User: What is the target?

Expert: It is AmmeMemoRadiSam system protein A, a bacterial protein, possibly represented here by a single domain. The site includes a strand and a neighbouring loop, acidic helices and several hydrophobic side chains.

User: The binder is a nanobody, and both chains are numbered sequentially, without an antibody numbering scheme.

Target: MKTFSVSEATGRQLIALARETVTALVKGLPPPEPGSDNPELELAAGAFVTLKRKGRLRGCIGNFEATVPIGRMVRDMAEAAAFEDPRFPQVSEPELAGLHFEISILSPRFPITPDEVVVGTHGLYITRGVRRGVLLPQVPLEWGWDRLTYLDELCLKAGLPEGSWQLADTKLEAFTAQVIEE

Starting nanobody: QVQLVESGGGLVQAGGSLRLSCTASGRTLFIDVIAWFRQAPGKERDRVSAITWKDGRTWYHDSVKGRFTISRDNAKNTVYLQMNSLKPEDTAVYYCAAYEGLGGGISKTPAYWGQGTQVTVSS

Predicted starting complex, target first:
């Protein structure tokens, strides 16, 4: 399956956009608009923006759904990570120099069989009827889950019994993440 | 799936107090944050307070700081909002909501919502 990625140059643009957005908003200025002359910024994708300070998580907000162009997505998630993450105080101006930015860009979902799932590579979506669940690629690594445990926990997150990933009317999809660091 | 059930709303005179409860049930393993939102008639739904599930760090909107206190009892899977010095402006439907953890991040909007409980503050 073809992985989705943006170029290194676009990745640097997105990091700059995220930083400029947080900087402007901390100073009470309007956030920048994403550039309009780079076609990669017009591609729709889900994304997460992570802020770190002194090597520790400072905010991390994202959206799985590819509902808006990636430039707008990154701007909006940068604002949310800095000011709307309920786990942290709003970012203040003295913190700006010490912030580190990371962006995860999510690929489109693609069908996958349970045997093809690679822990640490694949995020997973599962649907059955009206029930659905999603886990990011790093989650099974954080919990120490093997592939079968990952699949079962995904079912449980969706409100499905363990083992439901084996049923014919269950749809299993995967996605990958491109991680862009400052 | 997670279900959230609020209780404790009602009618109270200005200057009075109420305590709201939110009990979570179901698969709570991935819940990182419980928050209280409120929505007054004709207004947007706004977050008023939040607490991290595991370590109990709190957040308050400026309009309620010093008057509202959020707390948790993890043994009962319950979050409380103590509302003191209530004003007519606090009249709203109050919603409990939960943010799921997503590998260190959370989504911008909560994954689960309660049905809401009415709080009415009379003058």
């Amino acid at each position: 399956m073809k992985t989705f990625s943006v170029s290194e140059a676009t990745g640097r643009q997105l990091i700059a956009l995220a930083r400029e957005t947080v900087t402007a908003l901390v100073k009470g200025l309007p956030p920048p608009e994403p550039g309009s002359d780079n076609p990669e910024l017009e591609l729709a994708a889900g994304a997460f923006v992570t802020l770190k300070r002194k090597g520790r998580l400072r905010g991390c907000i994202g959206n799985f759904e590819a509902t808006v162009p990636i430039g707008r997505m990154v701007r909006d998630m940068a604002e949310a990570a800095a000011f709307e993450d309920p786990r942290f105080p709003q970012v203040s101006e003295p913190e700006l120099a010490g912030l580190h930015f990371e962006i995860s860009i999510l690929s489109p979902r693609f069908p996958i069989t349970p045997d093809e799932v690679v822990v640490g590579t694949h995020g997973l979506y599962i649907t059955r009827g009206v029930r659905r669940g999603v886990l990011l690629p790093q989650v099974p690594l954080e919990w120490g889950w093997d592939r079968l445990t990952y699949l079962d926990e995904l079912c449980l997150k969706a409100g499905l019994p363990e083992g439901s990933w084996q049923l014919a009317d269950t749809k299993l999809e995967a996605f990958t993440a491109q991680v862009i660091e400052e | 799936q997670v279900q959230l059930v609020e209780s404790g709303g009602g009618l109270v005179q200005a200057g009075g107090s109420l305590r709201l409860s939110c009990t979570a049930s179901g698969r709570t393993l991935f819940i990182d944050v419980i928050a209280w939102f409120r929505q007054a008639p004709g207004k947007e739904r706004d977050r008023v307070s939040a607490i991290t599930w595991k370590d109990g760090r709190t957040w308050y909107h400026d309009s309620v700081k010093g008057r509202f206190t959020i707390s948790r009892d993890n043994a009962k899977n319950t979050v409380y909002l103590q509302m003191n010095s209530l004003k007519p402006e606090d009249t709203a439907v109050y919603y409990c909501a939960a943010y799921e953890g997503l590998g260190g991040g959370i989504s911008k909007t909560p994954a689960y919502w309660g049905q809401g409980t009415q709080v009415t503050v009379s003058s």

How should I read the results?

Expert: Every structure and outcome is computed, and none has experimental support. Each step is compared with the working design, the best so far. Substitutions always refer to the nanobody.

User: A50 in CDR2 grazes target P86, and the backbone of G103 in CDR3 hydrogen-bonds to target Q138. What's the verdict on A50->F + G103->Y?

Expert: Strongly unfavourable, with much weaker predicted binding, so both are dropped. No reliable bound arrangement emerges, leaving no contacts to interpret. Either ring may be too bulky for its position.

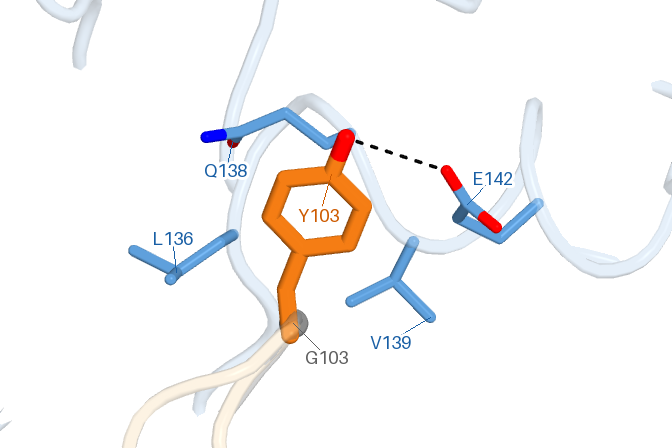
G103->Y near target L136, Q138, V139 and E142, with the old side chain gray, the new one orange and target residues blue. Throughout, dashed lines are the polar contacts of just the one model drawn; the text goes by what most predictions agree on, which may be fewer bonds.

User: In CDR3, G105 brushes target C60 and R87, while K108 lies against target I61 and A80 and shares a backbone hydrogen bond with G62. Should G105->D + K108->R go into affinity maturation?

Expert: No; the pair is predicted to undermine binding. R108 forms a salt bridge with target E84, and D105 presses against target F48 and C60. Nanobody R47, L102 and I106 each lose a contact. A charge beside a hydrophobic ring may be costly, though this step alone cannot separate the two substitutions.

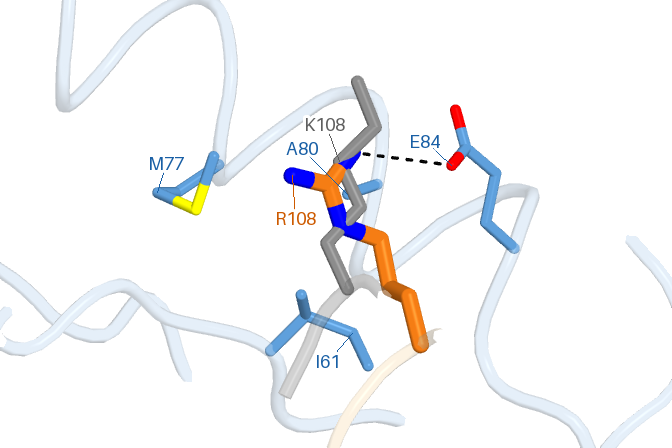
K108->R with target I61, M77, A80 and E84.

User: Take K108->R alone, at that same position against target I61, A80 and G62. Describe the binding consequence.

Expert: Improvement, as predicted, and it enters the working design. R108 gives up the G62 hydrogen bond but stays against I61 and A80 and pairs with target E84. Arginine's longer reach probably suits this acidic helix. That points to D105 as the previous step's liability.

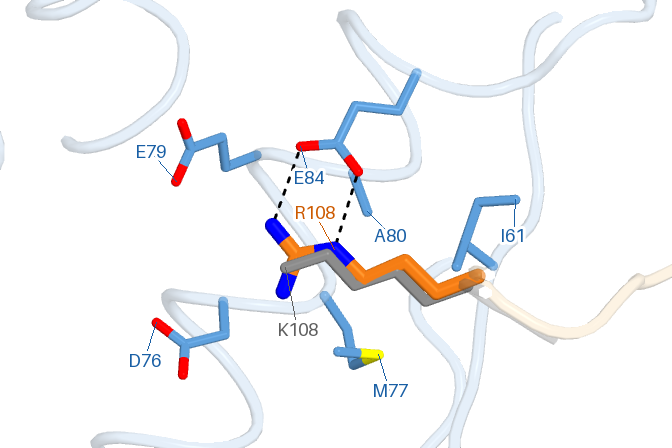
K108->R with target I61, D76, M77, E79, A80 and E84.

User: In CDR3, L102 rests on target F48 and F64. I106 touches target I61, P86 and R87, with backbone hydrogen bonds to C60 and G62. Statement: L102->Y + I106->L would impair recognition. True?

Expert: Not true; predicted recognition improves, and both are kept. Y102 adds target L136 to its partners. L106 loses I61 but retains its other contacts, while nanobody G103 loses its bond to target Q138. The tyrosine ring plausibly covers the hydrophobic patch better, although neither substitution is tested alone.

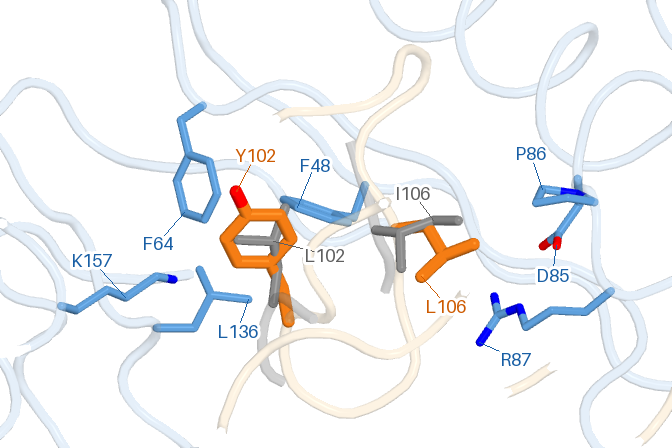
L102->Y + I106->L with target F48, F64, P86, R87 and L136.

User: Also in CDR3, G101 has no lasting contact, and S107 skims target I61 and G62. What's the verdict on G101->D + S107->G?

Expert: Favourable: modelled binding improves, and both join the working design. D101 only grazes target K157, and G107 touches as little as serine does. The gains lie elsewhere: nanobody D32 pairs with target R87, Y102 reaches target V134, and G103 regains target Q138. The loop may settle differently, but direct contacts don't explain the result.

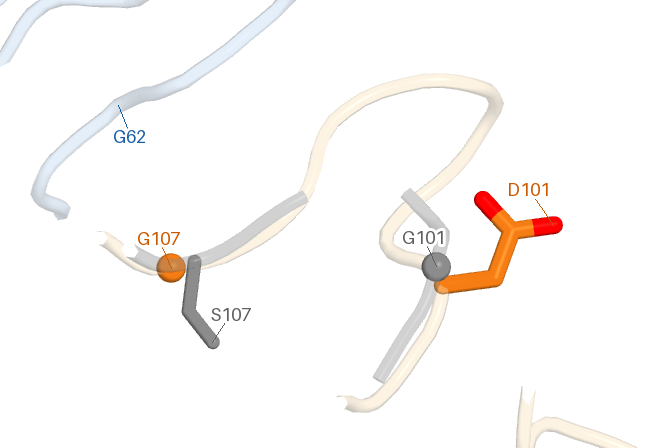
G101->D + S107->G, shown with target G62.

User: D32 in CDR1 now has that salt bridge to target R87, and G103 its bond to target Q138. Should D32->T + G103->R go forward?

Expert: No; computed binding weakens. T32 makes no lasting contact. R103 pairs with target E142 and lies against L136 and V139, but nanobody R27, F30 and Y102 lose contacts with target E153, L135 and L136, respectively. Losing the R87 bridge, crowding at 103, or both could be responsible.

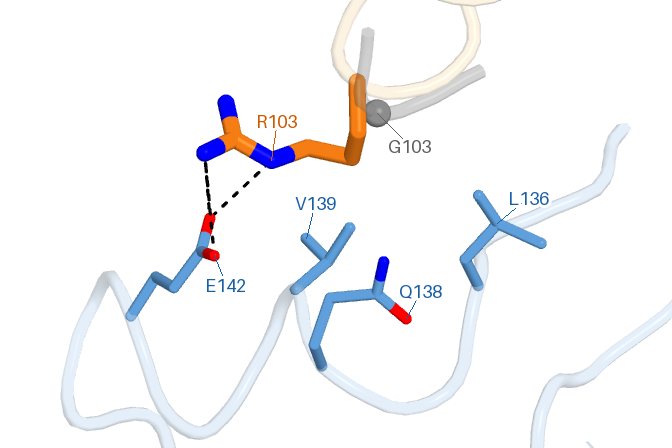
G103->R with target L136, Q138, V139 and E142.

User: D32 pairs with target R87, and L106 lies against target P86 and R87 while its backbone bonds to C60 and G62. What follows from D32->E + L106->R?

Expert: Decline, a large one in the prediction, so neither is kept. E32 preserves the salt bridge and R106 the backbone bonds, but R106 puts a positive charge beside target R87. Repulsion is the likeliest cause, though E32 cannot be cleared.

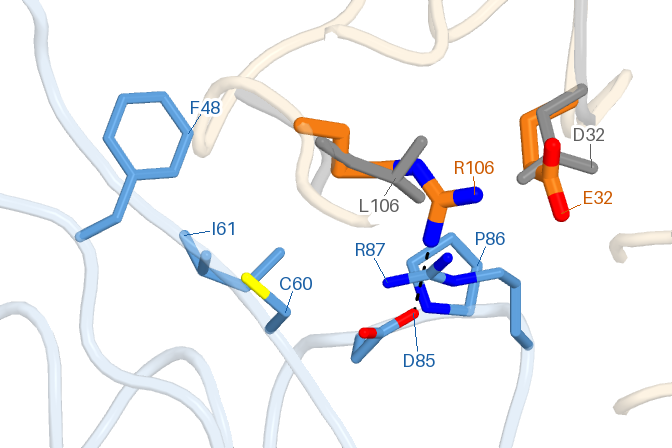
D32->E + L106->R with target C60, I61, P86 and R87.

User: In CDR3, Y99 rests on target P86, and the G104 backbone hydrogen-bonds to target R87. Statement: Y99->L + G104->Q would impair recognition. True?

Expert: True; predicted recognition is severely impaired, and both are discarded. L99 loses P86. Q104 keeps the backbone bond and reaches target L57, yet nanobody D32 and V33 lose their hold on R87. The ring on proline may matter, or the loop may need glycine's flexibility.

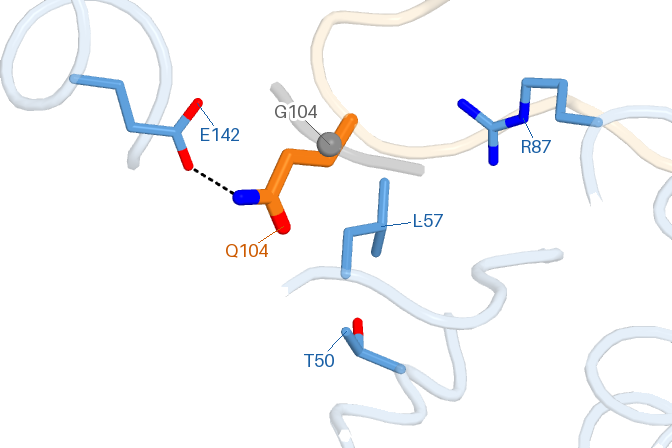
G104->Q with target T50, L57, R87 and E142.

User: G107 lightly touches target I61 and G62. R108 lies against target I61 and A80 and now bridges to both E79 and E84. What's the verdict on G107->R + R108->L?

Expert: Neutral. Predicted binding is about the same, and the working design stands. L108 touches target E84 without any salt bridge, while R107 settles against target F64. That new contact may offset the loss, so arginine at 108 looks helpful but not indispensable.

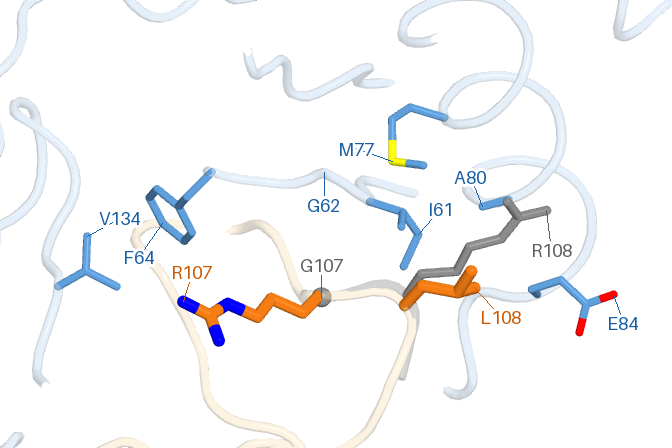
G107->R + R108->L with target I61, G62, F64, A80 and E84.

User: G105 makes only glancing contact with target F48, C60 and R87. Should G105->H go into affinity maturation?

Expert: No; it is expected to undermine binding. H105 presses on target F48, C60 and L136, while nanobody Y102 loses F48 and R108 loses its bridge to target E79. As with aspartate, a side chain here seems to displace residue 102 from F48.

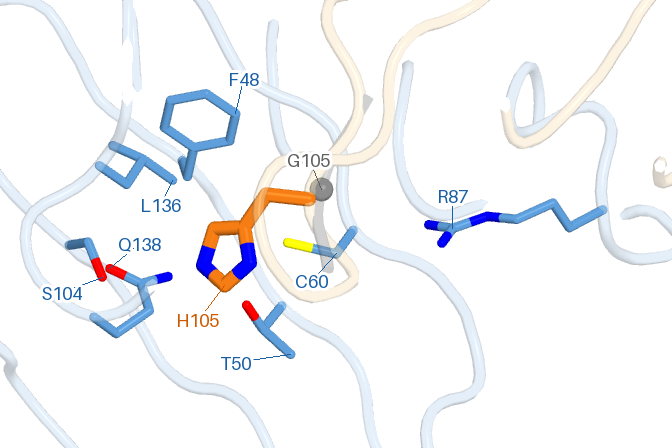
G105->H with target F48, C60, R87 and L136.

User: Y112, at the end of CDR3, just reaches target K157. Give the binding consequence of Y112->M.

Expert: None, by prediction, so tyrosine stays. M112 has no lasting contact, and nanobody Q1 loses a backbone bond to K157. Both contacts appear peripheral.

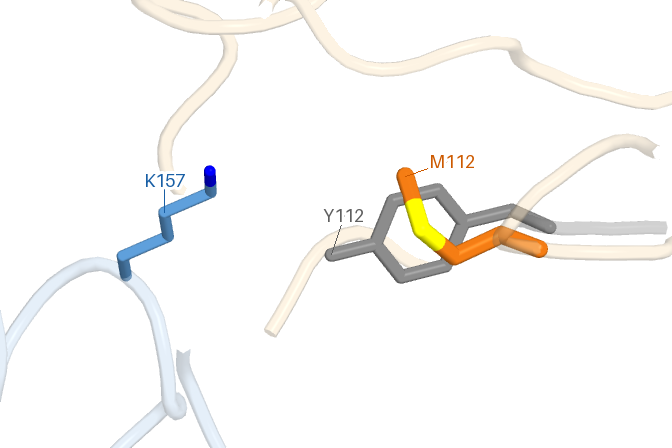
Y112->M with target K157.

User: R27 in CDR1 pairs with target E153 and touches L156. Y102 covers target F48, F64, V134 and L136. Statement: R27->T + Y102->K would impair recognition. True?

Expert: True, modelled recognition is impaired, and both are dropped. T27 loses the salt bridge and only skims target R131 and G159. K102 retains just F48 and F64, bringing a charge to a hydrophobic patch. Either change could account for the decline.

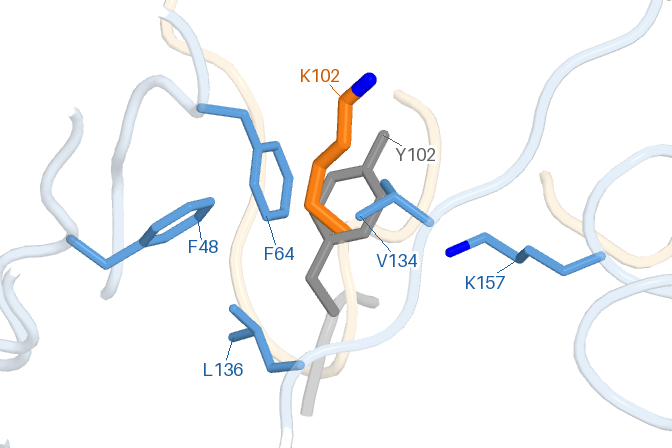
Y102->K with target F48, F64, V134, L136 and K157.

User: E100 in CDR3 pairs with target K157 in the starting design but only grazes it in the working design. What's the verdict on E100->Y?

Expert: Unfavourable, with weaker predicted binding, so glutamate stays. Y100 lies against K157, but nanobody F30 loses target L135 and Q1 loses its K157 bond. The ring may crowd this region, and it removes a negative charge near the lysine.

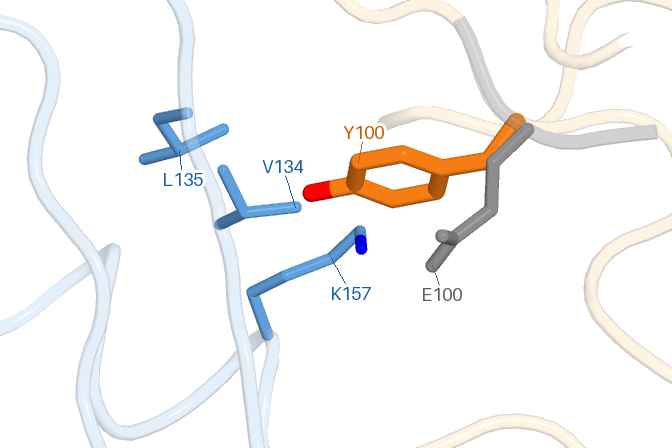
E100->Y with target V134, L135 and K157.

User: L29 in CDR1 sits against target W143. Should L29->V go forward?

Expert: Optional; predicted binding seems unaffected, and leucine stays. V29 still touches W143, so a smaller hydrophobic side chain appears sufficient.

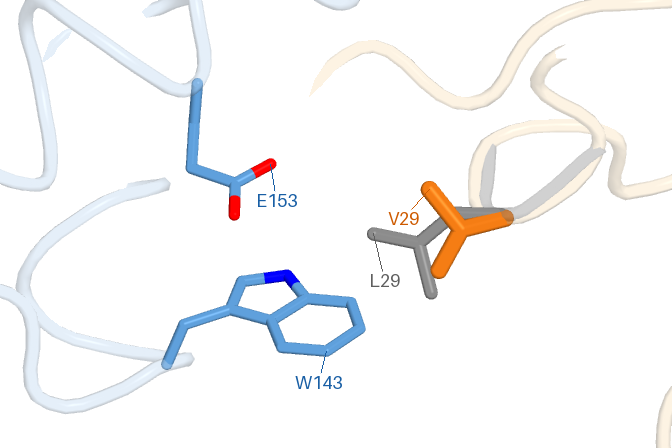
L29->V with target W143 and E153.

User: F30 in CDR1 contacts target L135 and K157, and the G103 backbone bonds to target Q138. What does F30->Y + G103->A do to binding?

Expert: Nothing appreciable is predicted, so neither is adopted. Y30 keeps K157 but loses L135. A103 touches Q138 without the hydrogen bond, and nanobody Y102 loses target L136. These small shifts seem tolerable, suggesting that 103 has room for a methyl group.

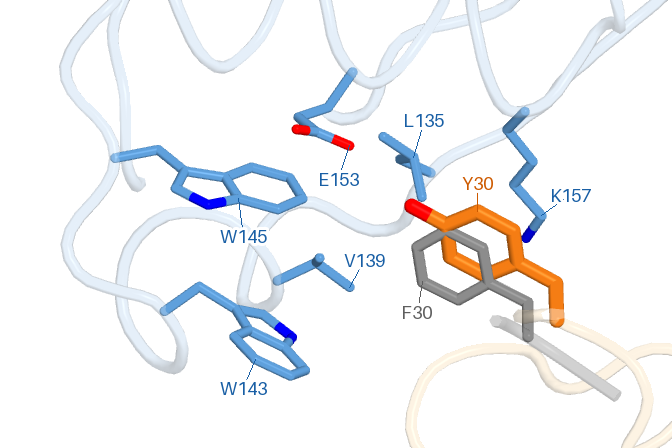
F30->Y + G103->A with target L135, V139, W143, W145 and K157.

User: Which design is best overall?

Expert: The one carrying G101->D + L102->Y + I106->L + S107->G + K108->R. It is predicted to bind far better than the starting nanobody, with a confidently modelled interface.

Final nanobody: QVQLVESGGGLVQAGGSLRLSCTASGRTLFIDVIAWFRQAPGKERDRVSAITWKDGRTWYHDSVKGRFTISRDNAKNTVYLQMNSLKPEDTAVYYCAAYEDYGGGLGRTPAYWGQGTQVTVSS

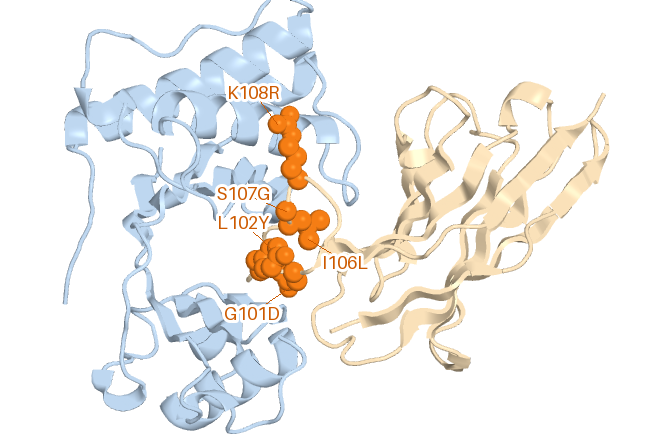
The whole final complex, with the target pale blue, the nanobody pale orange and side chains that differ from the start as orange spheres.

User: What does this target want from a binder?

Expert: The predictions favour a CDR3 that bonds through its backbone to target C60 and G62, with an uncharged aliphatic residue at binder position 106 against target P86 and R87. Binder Y99, V33 and D32 surround that same target loop. They also favour an aromatic at binder 102 over target F48, F64, V134 and L136, and arginine at 108 facing target E79 and E84. In CDR1, the preferred design keeps R27 opposite target E153 and a hydrophobic residue at 29 against W143.

Binder positions 103 to 105 appear to need small residues, especially glycine at 105. The predictions argue against a ring at 100 and, on the evidence of paired substitutions, against bulk at 103 or 104 and positive charge at 102 or 106. A new contact is of little use if it displaces the ones around it.